# Editing a minibinder against elongation factor Ts

The target is bacterial elongation factor Ts.

Target sequence: MKISLEDIKKLRELSGAGMTDAKQALVEAAGDFDKALQAMKKKGLSKAAKRAEREARAGLVATYTHDGRIGVVVEVNCETGFVAKTDEFKDLVKDLSLQIAASDPADTKELLAQEFIKDQAKTVGDVVNESIAKLGENIVVRRFERLELGDTE

Starting binder: SLKKKVKKAIKFYRKIRKRLRKAKAKAAKGKKNDKETKKKIKRLQIALDIALHEVKEEMAKFLAQ

Folding the sequences together gives this model.
Amino acid sequence: MKISLEDIKKLRELSGAGMTDAKQALVEAAGDFDKALQAMKKKGLSKAAKRAEREARAGLVATYTHDGRIGVVVEVNCETGFVAKTDEFKDLVKDLSLQIAASDPADTKELLAQEFIKDQAKTVGDVVNESIAKLGENIVVRRFERLELGDTE
Amino acid sequence: SLKKKVKKAIKFYRKIRKRLRKAKAKAAKGKKNDKETKKKIKRLQIALDIALHEVKEEMAKFLAQ
């Protein structure tokens, strides 16, 4: 295993990491510079993903039923309980539940790409982004389920 | 306020009703009645039912205060 100071220095420069982290990445990659760099990028992405998930775990689980024929449950996260209690956040979650009920999106990706039923000039994603800007917290539609009475799917 | 919520519900209902009328008119003009057009009309019909129910709910709350 050959680890040079030059490789450690280069890895620091490209990754923004400290000397110890760069050295450790090279050790774990058995001196392979490209493998060490990719590993450090994955660790950085994994850390950011974990932090974002932890920070956006407040929010609301809401249900909506329509005439006993359509049922929706949706989890919408934000960062703090303070935002979760606001009327603005609650209104967003209700709008999302109604959207899901009316439009039957297959998953969150499709939901966010849909034309918003209350304002056809916007996507659902646009509405979520507007709420993020207004409330100052990240907001994520985490998951939902929709049932329709008598549906074969 | 409850008055604002009633106004919002009526606006939503009127917008959906207009969109449904336009979608039905486009389909009736002999344009292709494809899967996407049928899906859009179904979504708007469900949305109209939801919007009407919300108008009734918000009006009842407003009148009861």

All structures and binding outcomes here are computed predictions, not measurements.

## D49->S

Is the D49->S candidate predicted to bind better than the starting design, our first reference?

Yes, it is the better predicted binder. D49, on the binder's second helix, only grazes the target's H66. Serine rests against that histidine and hydrogen-bonds to it, and the binder's H53 now meets H66 too. A small, neutral hydroxyl side chain may let this stretch of helix settle closer. The candidate becomes the reference.

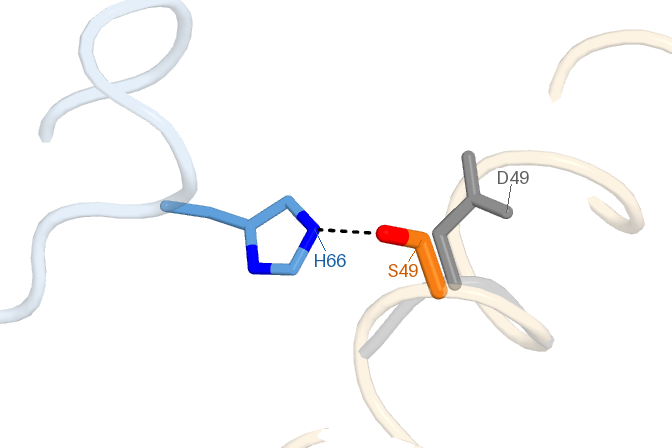
D49->S beside the target's H66, with the old side chain in gray, the new one in orange and the target residue in blue. The close-ups each come from a single predicted structure, whose polar contacts are dashed; only those that persist from model to model count as bonds in the text.

## K5->I and F12->K

True or false: K5->I with F12->K is expected to outperform the reference.

False, it is predicted to do far worse, and both edits are dropped. On the binder's first helix, K5 has no steady target contact, while F12 lies against the target's I117 and K118. The candidate cannot be placed reliably on the target. Trading an aromatic ring for a positive charge beside K118 is a plausible cause, though the edits are not separated.

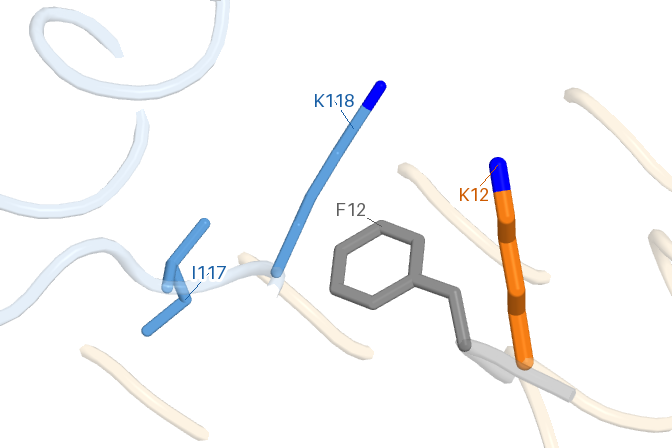
F12->K with the target's I117 and K118.

## R19->A and I46->V

Are R19->A and I46->V together deleterious to predicted binding?

Yes, they are, and the reference stays. R19, on the binder's first helix, forms a salt bridge with the target's E115 and a hydrogen bond with its Q120; alanine merely brushes Q120. On the second helix, I46 sits against the target's I70 and A102, whereas the shorter valine keeps only A102. Either loss of reach could matter.

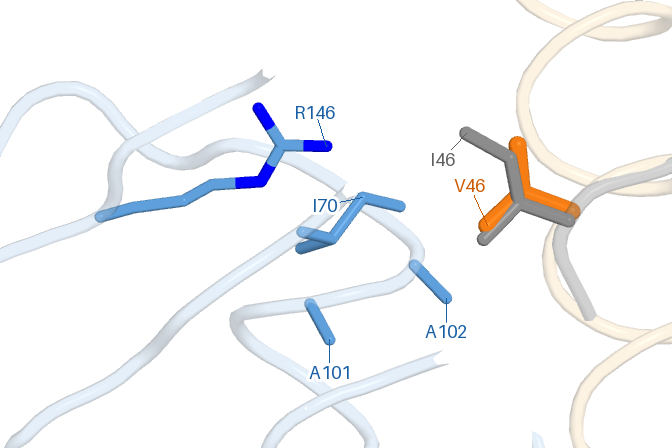
I46->V with the target's I70, A101, A102 and R146.

## K42->M and S49->T

Is the binder improved by K42->M with S49->T?

It appears not: predicted binding worsens greatly, and neither edit is kept. No dependable bound arrangement emerges. Methionine lacks the charge that pairs K42, on the binder's second helix, with the target's E148. Threonine retains a hydroxyl but adds a methyl group that might crowd the target's H66. The blame cannot be divided between them.

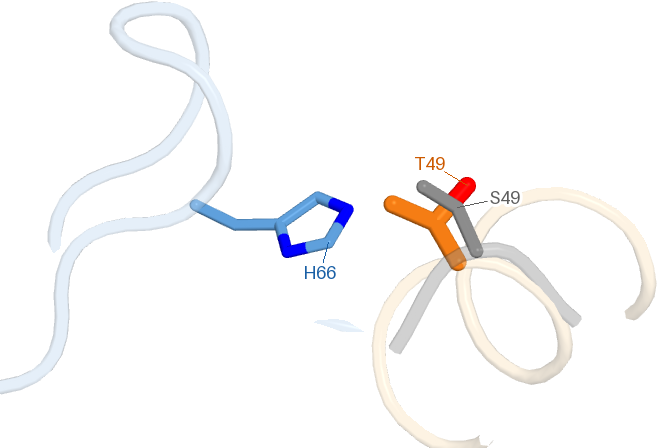
S49->T beside the target's H66, with the candidate laid onto the reference's pose.

## I50->V

Would the binder be expected to bind better or worse after I50->V?

Far worse, apparently, so isoleucine stays. I50, on the binder's second helix, nestles among the target's strand residues Y64 and H66 and helix residues L98, A101 and A102. With valine, the binder's placement becomes uncertain. Valine is also hydrophobic and branched, but one carbon smaller, which suggests that this hollow needs to be filled closely.

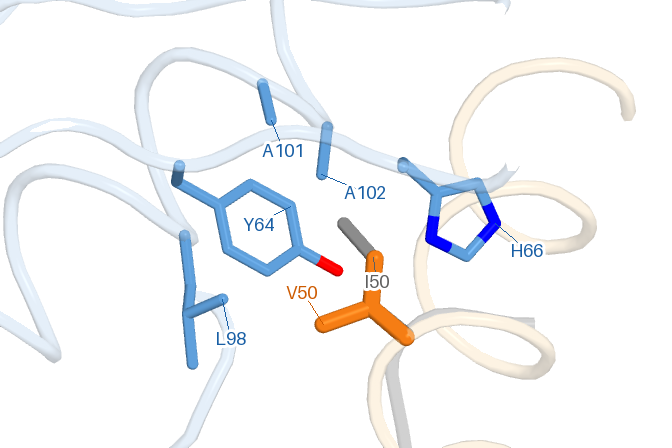
I50->V among the target's Y64, H66, L98, A101 and A102.

## R19->E

Is the R19->E candidate a better predicted binder than the reference?

No, it is a poorer one and is set aside. Glutamate loses arginine's salt bridge to the target's E115 and its hydrogen bond to Q120, retaining only a faint touch on Q120. A shorter, negative side chain seems ill suited to a partner that is itself acidic.

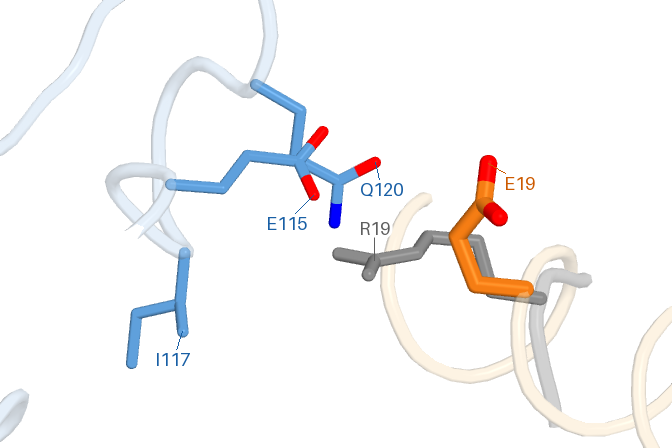
R19->E with the target's E115, I117 and Q120.

## R19->H, S49->N and H53->Y

True or false: combining R19->H, S49->N and H53->Y would beat the reference in modelled binding.

False, it would fall far short, and the reference stands. The edits replace the binder's link to the target's E115 and Q120, along with residues that lie against the target's H66. Larger side chains at 49 and 53 might crowd that histidine, but there is no trustworthy complex in which to check, and no edit is isolated.

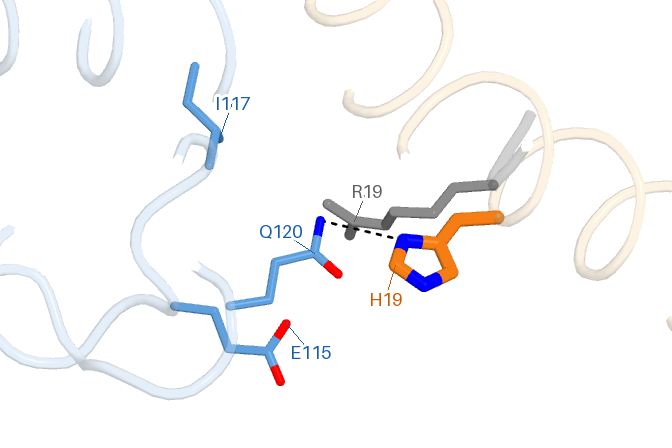
R19->H with the target's E115, I117 and Q120.

## I46->F

Is I46->F deleterious to predicted binding?

Yes, severely, so it is discarded. Isoleucine fits against the target's I70 and A102, while the phenylalanine candidate finds no convincing position. Hydrophobicity alone seems insufficient here, and the broad, rigid ring may be the wrong shape for the space.

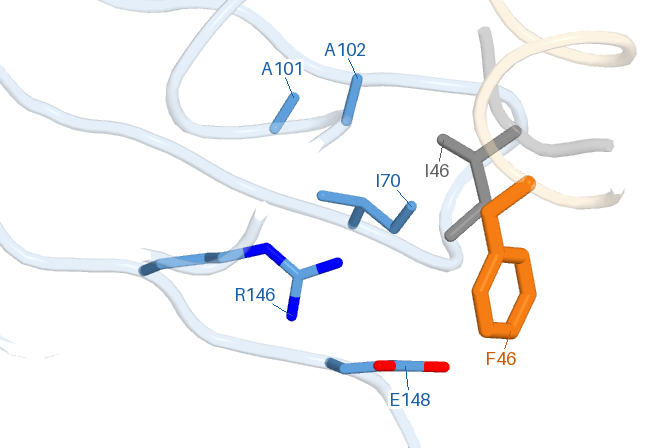
I46->F with the target's I70, A101, A102, R146 and E148.

## E54->M

Does E54->M improve the binder?

It appears not: predicted binding worsens, and glutamate stays. E54, on the binder's second helix, forms a salt bridge with the target's K94 and leans on its L98. Methionine only skims the target's L98 and K118. The binder's A47 gains contact with the target's I117, but this apparently does not repay the lost charge pair.

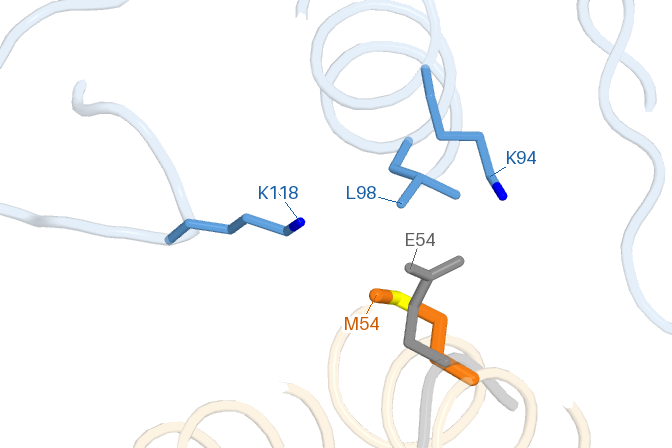
E54->M with the target's K94, L98 and K118.

## K8->E

Is binding predicted to be better or worse after K8->E?

Better, and this candidate becomes the reference. Neither lysine nor glutamate at this first-helix position makes steady contact with the target, so the contacts do not explain the gain. Less charge repulsion within a helix rich in lysine and arginine is one possibility.

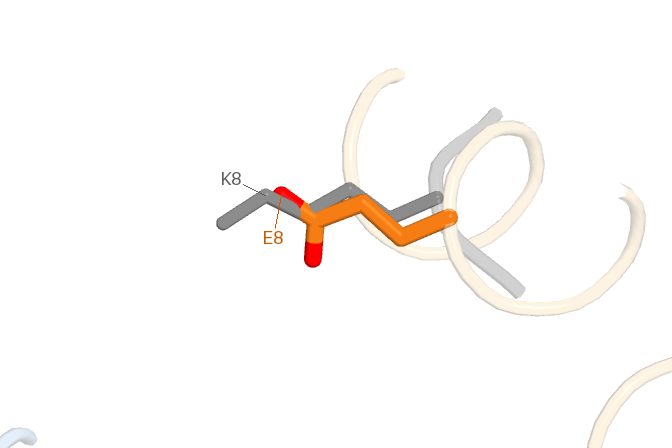
K8->E, with no target residue close enough to be drawn.

## K39->R

Is the K39->R candidate expected to be a better binder than the reference?

No, they are about on par, and the edit is not adopted. It preserves the positive charge at a second-helix position where neither side chain consistently reaches the target.

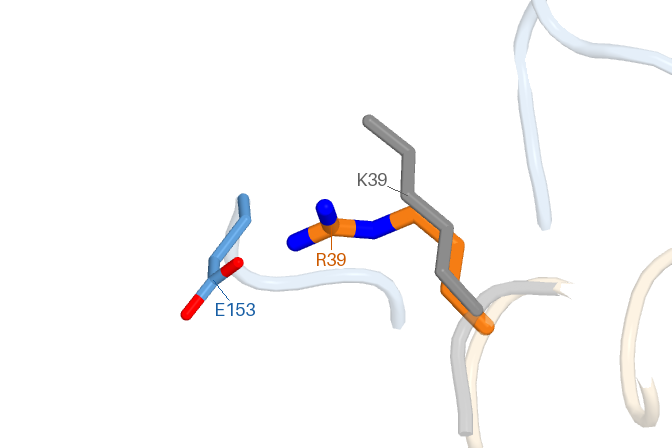
K39->R with the target's E153.

## I46->R and I50->Y

True or false: I46->R with I50->Y would outperform the reference.

False, it is predicted to underperform badly, and both isoleucines stay. Between them they cover the target's H66, I70, L98, A101 and A102. The candidate has no well-defined bound position. A charge and a bulky polar ring both seem poor matches for this largely nonpolar surface, though their separate effects are unknown.

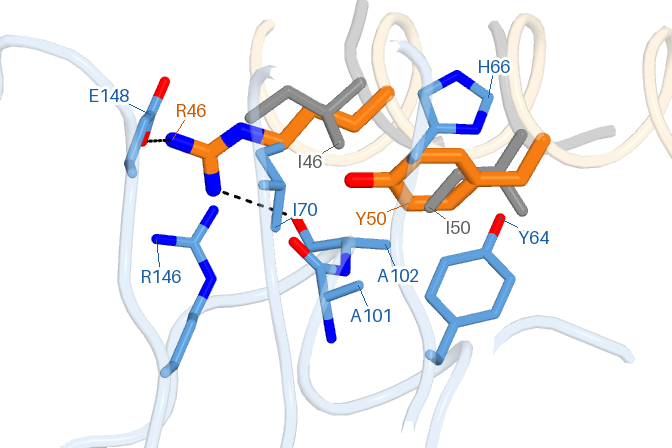
I50->Y and I46->R with the target's Y64, H66, I70, A101, A102, R146 and E148.

## F12->R and H53->F

Is the pairing of F12->R and H53->F harmful to predicted binding?

Yes, very harmful, so the reference is unchanged. The binder's F12 normally meets the target's I117 and K118, and its H53 meets the target's H66; after the edits, its placement is unreliable. As with F12->K, a positive charge may be unwelcome near K118, but each of those edits comes with a companion that could be responsible.

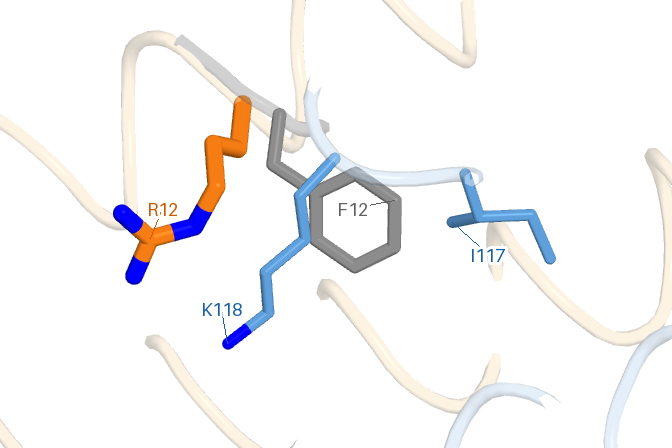
F12->R with the target's I117 and K118.

## R19->H

Is the binder improved by R19->H alone?

It appears not: predicted binding declines, and arginine stays. Histidine still hydrogen-bonds to the target's Q120, but loses the close packing there and the salt bridge to the target's E115. Arginine's length and charge probably supply something that the hydrogen bond alone does not.

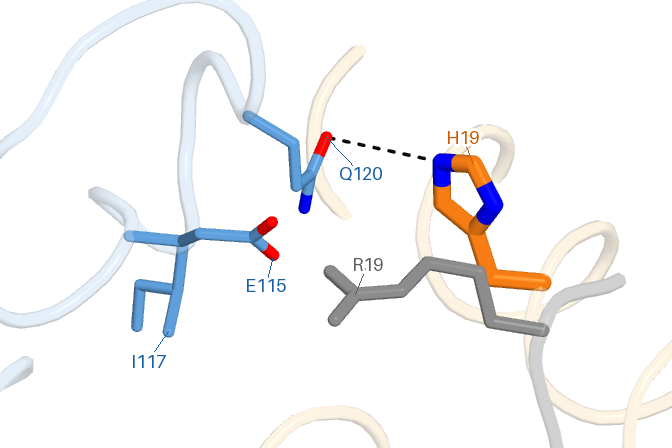
R19->H beside the target's E115, I117 and Q120.

## I16->V and R43->H

Would predicted binding be better or worse after I16->V and R43->H?

Better, and both edits enter the reference. Position 16, on the binder's first helix, grazes the target's I117 before and after. On the second helix, R43 hydrogen-bonds to the backbone of the target's S103 and pairs with its E110. Histidine gives up those bonds and lies against both A102 and S103. The binder's R19 also loses its hydrogen bond to the target's Q120. A snugger fit at 43 might outweigh these losses, but neither edit can be credited alone.

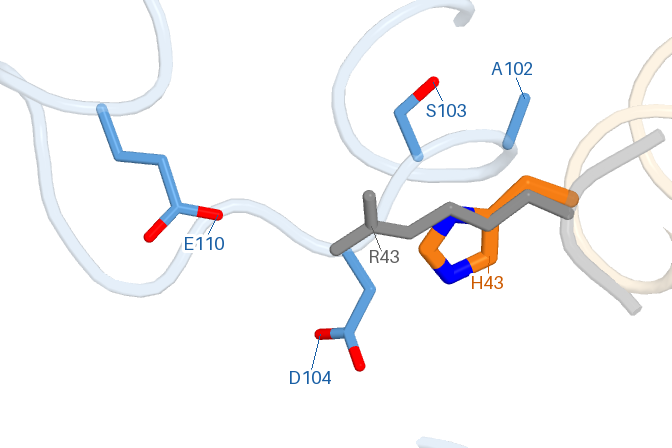
R43->H with the target's A102, S103, D104 and E110.

## A47->M

Does A47->M give a better predicted binder than the reference?

No, a much poorer one, and alanine stays. A47, on the binder's second helix, scarcely meets the target's A102, whereas methionine presses against both A102 and I117. Elsewhere, the binder's S49 gains packing with the target's H66, and its R19 swaps a hydrogen bond to the target's I117 backbone for one to Q120. The binder's K5 loses a salt bridge to the target's D91 that the reference now has. The added bulk may shift the whole binder, so new contacts need not mean a better fit.

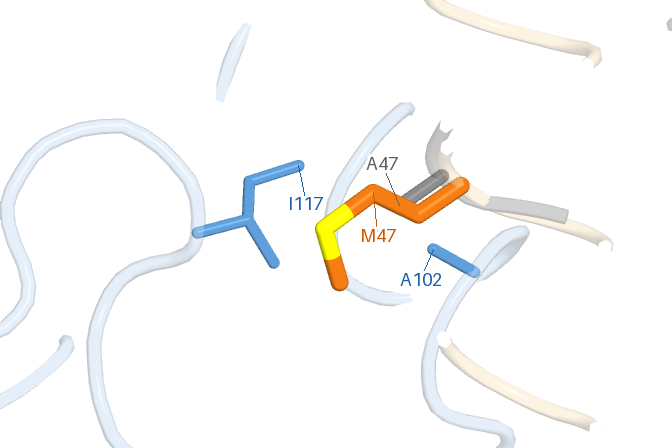
A47->M with the target's A102 and I117.

## R19->F and I50->F

True or false: R19->F with I50->F is predicted to outdo the reference.

False, it trails far behind, and both edits are rejected. No reliable complex is found. Phenylalanine cannot reproduce the hydrogen bond from the binder's R19 to the target's I117 backbone, and at position 50 it may overfill the hollow between the target's Y64 and A102. Either edit could contribute.

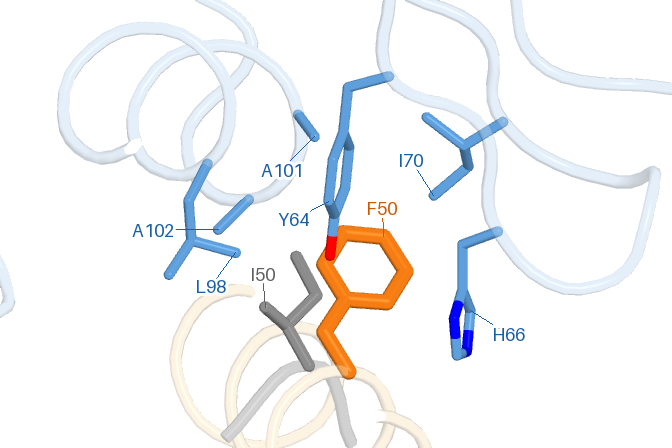
I50->F among the target's Y64, H66, I70, L98, A101 and A102.

## K29->R, H53->Q and E57->I

Are K29->R, H53->Q and E57->I together deleterious to predicted binding?

No, they are advantageous, and all are kept. In the reference, the binder's H53 has only glancing contact with the target's H66, while glutamine settles against it. Positions 29, on the first helix, and 57, on the second, make no steady target contact before or after. The closer fit at H66 is a plausible explanation, but its share of the gain is not isolated.

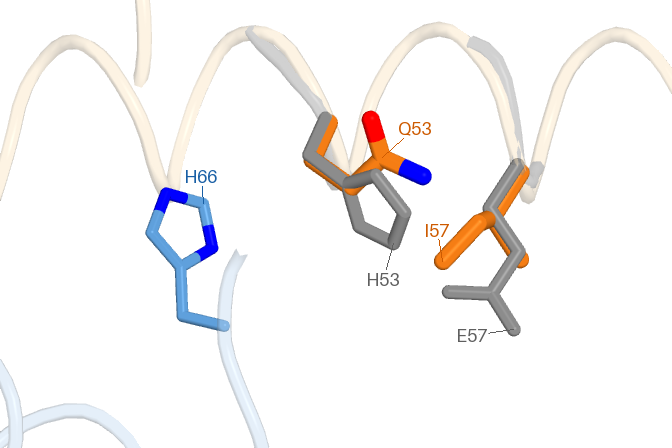
H53->Q and E57->I with the target's H66.

## The design with K8->E, I16->V, K29->R, R43->H, D49->S, H53->Q and E57->I

This last candidate is the best overall. It is predicted to bind far better than the starting design, and its interface is modelled with confidence.

Final binder: SLKKKVKEAIKFYRKVRKRLRKAKAKAARGKKNDKETKKKIKHLQIALSIALQEVKIEMAKFLAQ

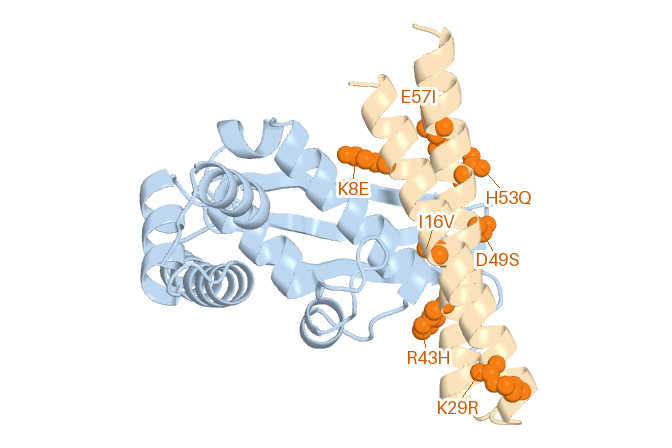
The whole final complex, with the target in pale blue, the binder in pale orange and the side chains that differ from the start as orange spheres.

The predictions favor a closely fitted hydrophobic center on the binder's second helix: I46 against the target's I70 and A102, and I50 among its Y64, H66, L98, A101 and A102. Isoleucine fares best of the residues tried at both positions, with a small alanine beside them at 47. Modest polar side chains border this center, with S49 and Q53 at the target's H66, and H43 at its A102 and S103.

Farther out, the favored design lays the aromatic F12 against the target's I117 and K118 and matches the surrounding charges. The binder's long, positive R19 reaches the target's E115 and Q120, and its acidic E54 pairs with the target's K94; single edits support both choices. Salt bridges from the binder's K42 and K5 to the target's E148 and D91, respectively, are present but not tested alone.

The predictions argue against shrinking binder position 50, adding bulk at 46 or 47, and giving up the charges at 19 or 54. Less directly, they also disfavor aromatic rings at 50 and a positive charge at 12.